Tuning a nanobody against a toxin

The target is a toxin, or possibly one domain of it: MLDGNDPMAHPRIHERHPEIEDGDVLAAWRSALLSASRMDGAGSWITVGVDGRGRLLEMVSVRNRGGRWLVYHAMTPPSRKTMNELKPAGRKP

The starting binder is a nanobody, numbered sequentially rather than by an antibody scheme: QLQLVESGGGLVQAGGSMRLSCAASRNVDYYYAGWHRQAPGKQRELVAKIESSSTFYADSVKGRFTISRDNTKNTVYLQMNSLKVEDTAVYYCAAIVSEDMHLYWGQGTQVTVSS

The two are predicted to dock like this:
């Protein structure tokens, strides 16, 4: 579970996805629905959350040296790959 | 097609209680269920969620609100106690179901807390 400290949003998110503003990333982070560690050796996390406009955003983040999260990728809607990655092998009843 | 139907909203005096329900239109296996709210002129915000066996509450509602689920009825509840005027908003049910991993929203139910 990602903590409640506000993340930094990498400027490239808006450059690549003009429909996503930094405020949308912050809102989706605060309303995170599902998260998983990617187990990639880099300490990255994949998260989906709901922004202030009700859109589901996928976000990929790492924790920087100062302990603050950096979201370096975001898109809406989440990719099929992301949603499959968040689907646990053992679904809970 | 899956539909989520909220009920239970309305007018209540501050300090009162209210229970919201969100019924799925068919049997579903919930991966995620949650309640969000949106006050006039404000962004939609997460109020409470139930994920697997864990619950989460926004700081503003901790100790006052309880989310629960009855799988036999495919229904998610939000029990709201010690209501404050600041809780006034449209409350939306949200769910992700294991079948397709899509996010579904209800149409929303108005909760109005009067002083």
């Amino acid at each position: 579970m990602l903590d409640g400290n506000d993340p930094m949003a990498h400027p490239r998110i808006h450059e690549r996805h003009p429909e996503i503003e930094d405020g949308d990333v912050l809102a989706a982070w605060r309303s995170a629905l599902l998260s998983a560690s990617r187990m990639d050796g880099a300490g990255s996390w994949i998260t989906v959350g709901v922004d202030g406009r009700g859109r589901l955003l996928e976000m990929v983040s790492v924790r920087n040296r100062g302990g603050r999260w950096l979201v370096y990728h975001a898109m809406t809607p989440p990719s099929r790959k992301t949603m499959n990655e968040l689907k646990p092998a053992g679904r809970k009843p | 097609q899956l539909q989520l139907v909220e009920s239970g909203g309305g007018l209540v005096q501050a300090g009162g209680s209210m229970r919201l329900s969100c019924a799925a239109s068919r049997n579903v296996d919930y991966y995620y269920a949650g309640w969000h709210r949106q006050a006039p002129g404000k962004q939609r915000e997460l109020v409470a969620k139930i994920e697997s066996s864990s619950t989460f509450y926004a700081d503003s509602v901790k100790g006052r609100f309880t989310i629960s689920r009855d799988n036999t009825k495919n229904t998610v509840y939000l029990q709201m106690n010690s209501l404050k005027v600041e809780d006034t908003a449209v409350y939306y049910c949200a769910a992700i179901v294991s079948e397709d991993m899509h996010l579904y929203w209800g149409q929303g139910t108005q909760v109005t807390v009067s002083s």

All structures and binding effects here are computed, and none is measured.

Problem: Does Y32R strengthen the nanobody's binding to the toxin?

Solution: No, predicted binding gets far weaker. The binder's Tyr32, in the CDR1 loop, rests against target Leu33, while the mutant has no reliable placement. A charged side chain probably suits this greasy spot poorly.

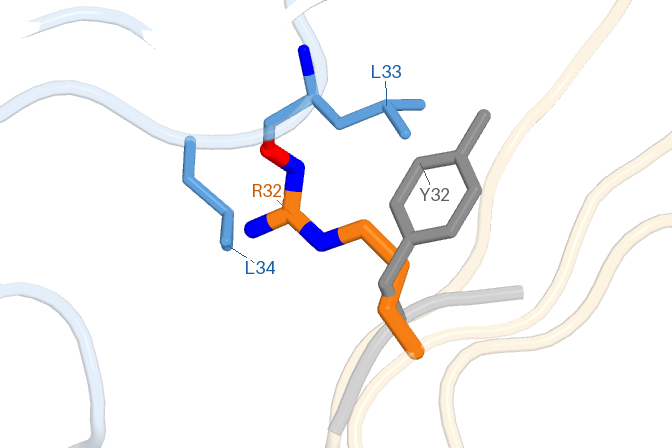
Y32R beside target Leu33 and Leu34, with the old side chain gray, the new one orange and target residues blue. The close-ups each come from a single predicted structure, whose polar contacts are dashed; the text counts only contacts that most of the models share.

Problem: Does binding rise after Y31P and M101N?

Solution: No, it is predicted to fall steeply. In CDR1, Tyr31 touches target Leu34 and Pro88 and hydrogen-bonds to the Leu86 backbone. In CDR3, Met101 lies against target Met83 and Lys87. The mutant cannot be docked with confidence, and either proline's rigidity or asparagine's polarity could be responsible.

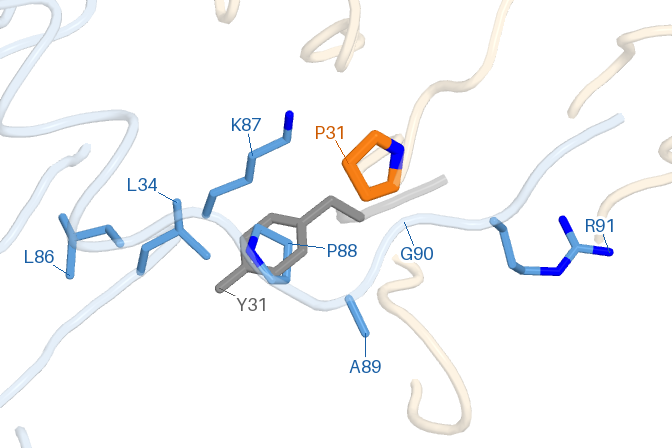
Y31P near target Leu34, Leu86 and Pro88.

Problem: Does the Y31M mutant outperform the running best?

Solution: Yes, by a wide predicted margin, and it becomes the running best. Met31 keeps target Pro88 but gives up Leu34 and the hydrogen bond to Leu86. The binder's Tyr32 gains target Leu34 as its Glu51 loses it, and its Met101 reaches target Leu86. A slimmer side chain may let these neighbors settle better.

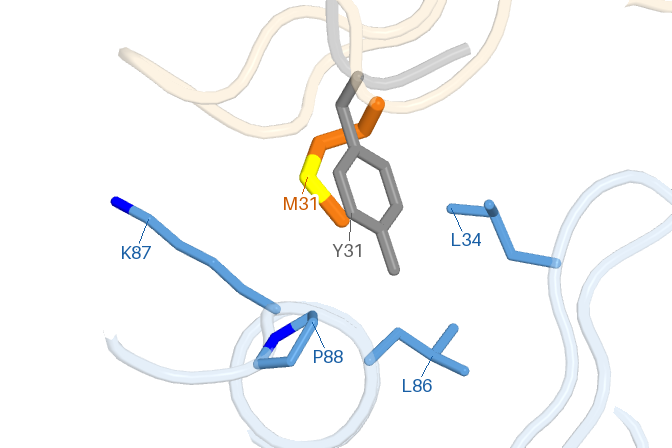
Y31M with target Leu34, Leu86, Lys87 and Pro88.

Problem: Does the Y32I mutant bind more tightly or more loosely than the running best?

Solution: More tightly, the prediction says, so Y32I is carried forward. Ile32 touches target Leu33 and Leu34 as tyrosine does, but its compact, branched shape may fit the leucines better. The binder's Lys49 adds packing and a hydrogen bond to the backbone at target Leu33, and its Met31 reaches target Lys87. Some CDR3 contacts go, including Ser98's backbone hydrogen bond to that lysine.

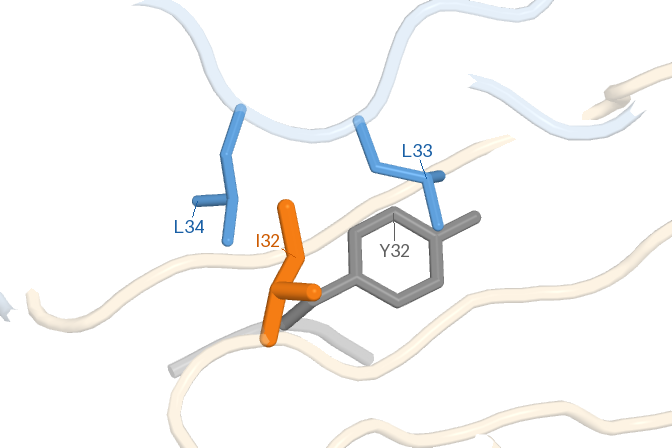
Y32I beside target Leu33 and Leu34.

Problem: With I96L and L103V, does binding drop?

Solution: Yes, predicted binding drops sharply. Both original CDR3 residues press on target Leu56, and Ile96 also meets target Met83. The mutant finds no dependable binding position. Since both replacements remain hydrophobic, shape probably matters at one or both sites.

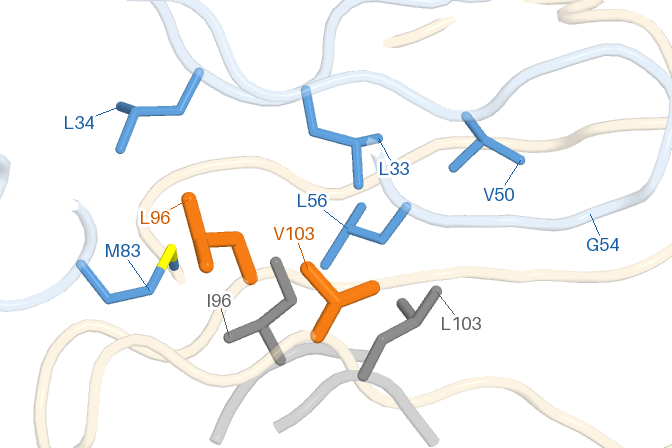
I96L and L103V near target Val50, Leu56 and Met83.

Problem: Does K49I strengthen binding?

Solution: No, modelled binding gets weaker. Lys49, in CDR2, hydrogen-bonds to the backbone of target Ala32 and Leu33. Isoleucine keeps the packing against Leu33 and adds target Arg91, but its side chain cannot donate hydrogen bonds, which likely explains the loss. The binder's Met101 also lets go of target Lys87.

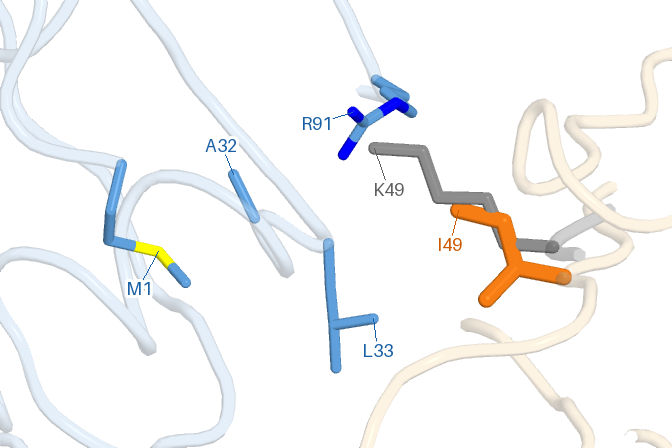
K49I with target Ala32, Leu33 and Arg91.

Problem: Does binding rise after S98D?

Solution: No, it stays flat in the prediction, and the change is not kept. Ser98 has no stable contact in the running best, whereas aspartate makes a salt bridge and a backbone hydrogen bond with target Lys87. The contacts do not explain why this brings no gain.

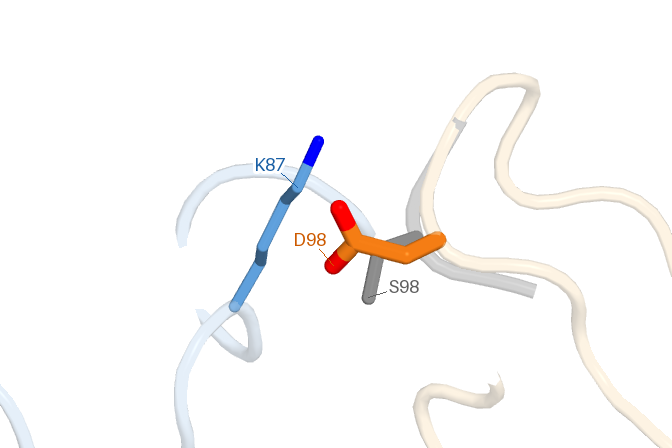
S98D beside target Lys87.

Problem: Does the mutant with M31D and I96Y outperform the running best?

Solution: No, it is predicted to underperform badly. Met31 in the running best lies among target Leu34, Met83, Leu86 and Lys87, while Asp31 touches only target Pro88. Tyr96 trades target Leu56 for Leu34. The binder shifts, losing hydrogen bonds to target Ser31 and Leu33. Charge in a greasy patch, the added bulk, or both may be the cause.

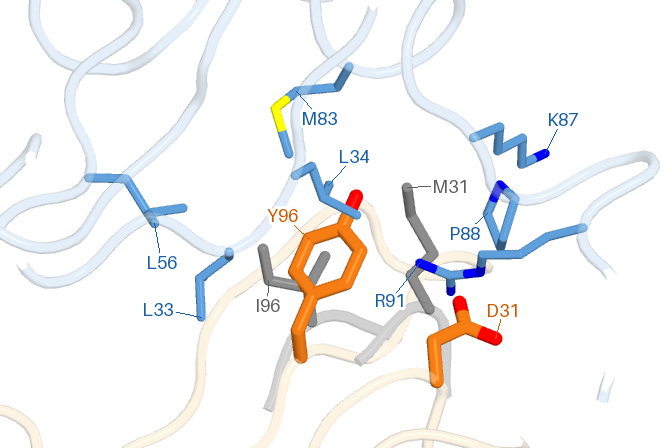
M31D and I96Y among target Leu34, Leu56, Met83 and Pro88.

Problem: Does the M101Y mutant bind more tightly or more loosely?

Solution: Neither; it is expected to bind about as well, so Met101 stays. Tyrosine covers the same target residues, Arg80, Met83, Asn84 and Lys87, and adds hydrogen bonds to the last two. These may merely replace bonds to water.

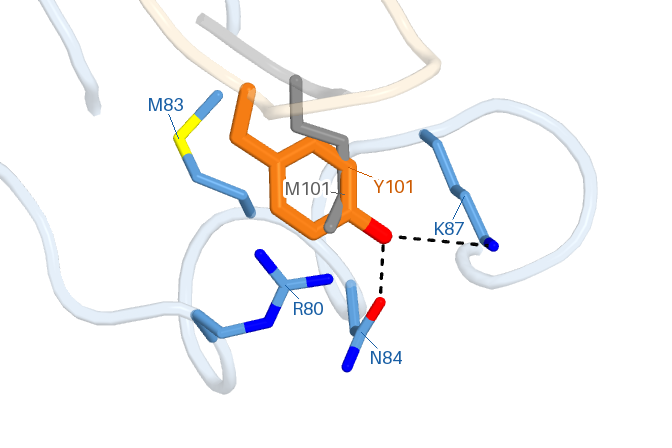
M101Y with target Arg80, Met83, Asn84 and Lys87.

Problem: With K49M, does binding drop?

Solution: Yes, computed binding drops a long way. Methionine still touches target Leu33 but loses lysine's hydrogen bonds to the target backbone. The binder's Ile32 also loses target Leu34, and its Glu51 loses a salt bridge to target Arg91. As with isoleucine, nonpolar contact seems a poor substitute for lysine's amino group.

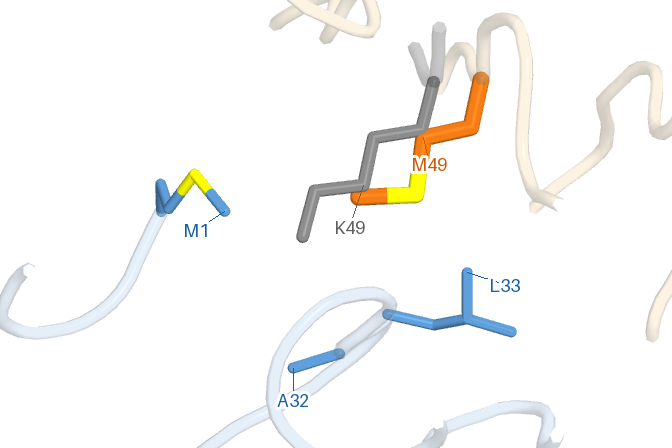
K49M near target Ala32 and Leu33.

Problem: Do M31F and I32Y together strengthen binding?

Solution: No, predicted binding gets much weaker. Phe31 keeps target Leu34 and Lys87 but loses Met83 and Leu86, while Tyr32 holds target Leu33 without Leu34. Adjacent rings may fit awkwardly here, consistent with the earlier gains from replacing each tyrosine, though this mutant cannot separate their effects.

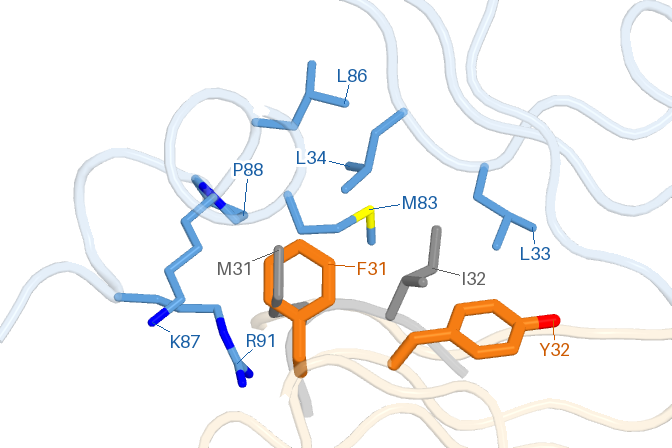
M31F and I32Y near target Leu33, Leu34, Met83 and Leu86.

Problem: Does binding rise after M101F?

Solution: No, predicted binding stays level, and the running best stands. Like methionine, phenylalanine lies against target Arg80, Met83, Asn84 and Lys87. This site apparently accepts a single ring without rewarding it.

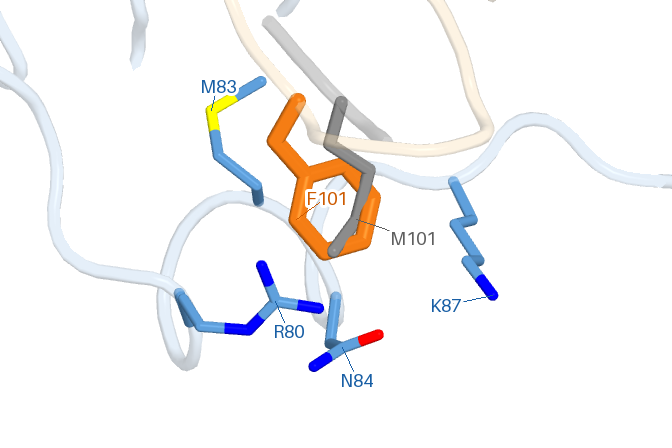
M101F with target Arg80, Met83, Asn84 and Lys87.

Problem: Does the M101W mutant outperform the running best?

Solution: No, it underperforms in the prediction. Tryptophan retains target Met83 and Lys87 but loses Arg80 and Asn84. Its double ring may be too large to sit as methionine, phenylalanine and tyrosine do.

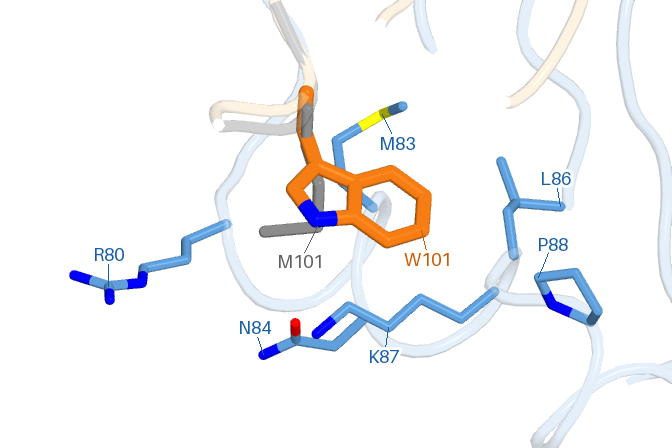
M101W near target Arg80, Met83, Asn84 and Lys87.

Problem: Does the I32R mutant bind more tightly or more loosely?

Solution: Far more loosely, according to the prediction. Ile32 nestles against target Leu33 and Leu34, and with arginine the binder has no trustworthy placement. This echoes Y32R and again suggests that the leucines need a nonpolar partner.

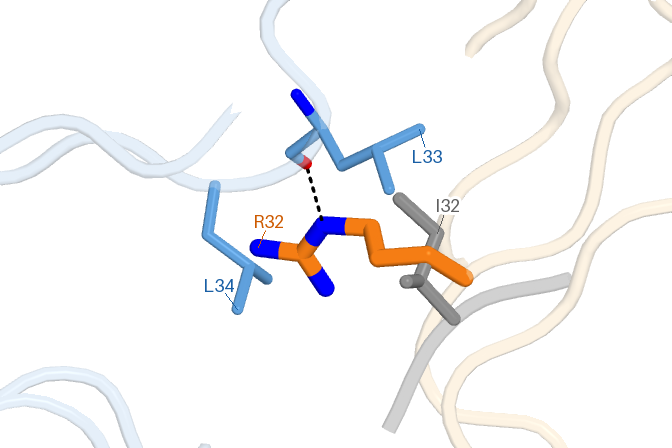
I32R beside target Leu33 and Leu34.

Problem: With M31V and H102I, does binding drop?

Solution: No, predicted binding climbs, and both changes are carried forward. Val31 keeps target Leu34 and exchanges Met83, Leu86 and Lys87 for Pro88. In CDR3, His102 has no lasting contact, and Ile102 only grazes target Arg80. The binder's Ser98 regains its backbone hydrogen bond to target Lys87, while its Ile96 loses target Leu56 and Met83 and its Met101 loses target Asn84. These mixed shifts do not clearly explain the gain, and neither change can take the credit alone.

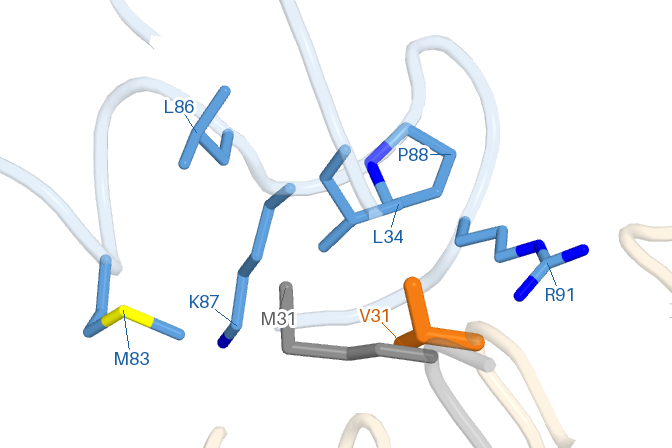
M31V with target Leu34, Met83, Lys87 and Pro88.

Problem: Do E51Y and L103P together strengthen binding?

Solution: No, modelled binding gets far weaker. Glu51, in CDR2, only brushes target Leu33 and Leu34, while the binder's Leu103 leans on target Leu56. The mutant's placement is too uncertain to read. Tyrosine might crowd the interface, or proline might distort CDR3 and remove useful packing.

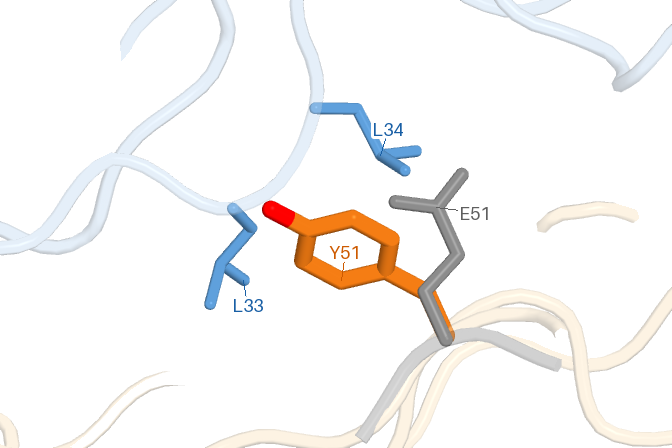
E51Y, with the mutant laid onto the earlier design's pose, near target Leu33 and Leu34.

The overall best design carries Y31V, Y32I and H102I, has a confidently modelled interface, and is predicted to bind far better than the start: QLQLVESGGGLVQAGGSMRLSCAASRNVDYVIAGWHRQAPGKQRELVAKIESSSTFYADSVKGRFTISRDNTKNTVYLQMNSLKVEDTAVYYCAAIVSEDMILYWGQGTQVTVSS

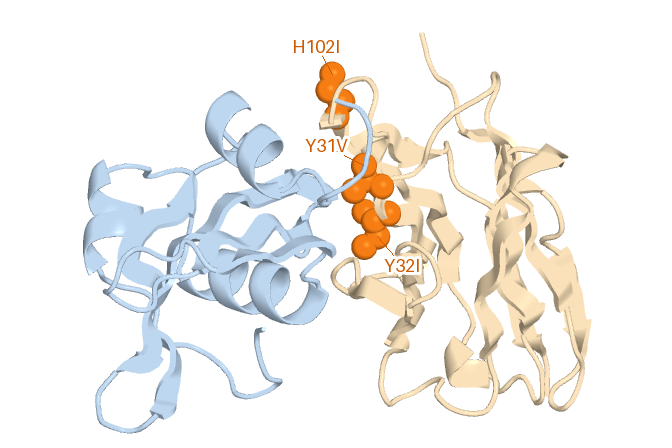
The whole final complex, with the target pale blue, the binder pale orange and side chains that differ from the start as orange spheres.

The predictions favor nonpolar, non-aromatic side chains in CDR1, facing target Leu33, Leu34 and Pro88: isoleucine at binder position 32, and at 31 methionine or, together with Ile102, valine. They favor lysine at binder position 49, where it can hydrogen-bond to the target backbone. At binder position 101, against target Met83 and Lys87, methionine, phenylalanine and tyrosine serve about equally.

The modelled interface also rests on the binder's Leu103 against target Leu56, and on framework residues His36, Gln43, Arg44, Leu46 and Trp105. These framework positions, never varied here, meet target Ser31, Val50, Gly52 and Gly54.

The predictions disfavor arginine at binder position 32, nonpolar replacements at 49 and tryptophan at 101, and extra polar bonds at 98 or 101 bring no clear benefit. Proline, aspartate or phenylalanine at 31, asparagine at 101 and the changes at 51, 96 and 103 also look risky, although each appears only alongside another change.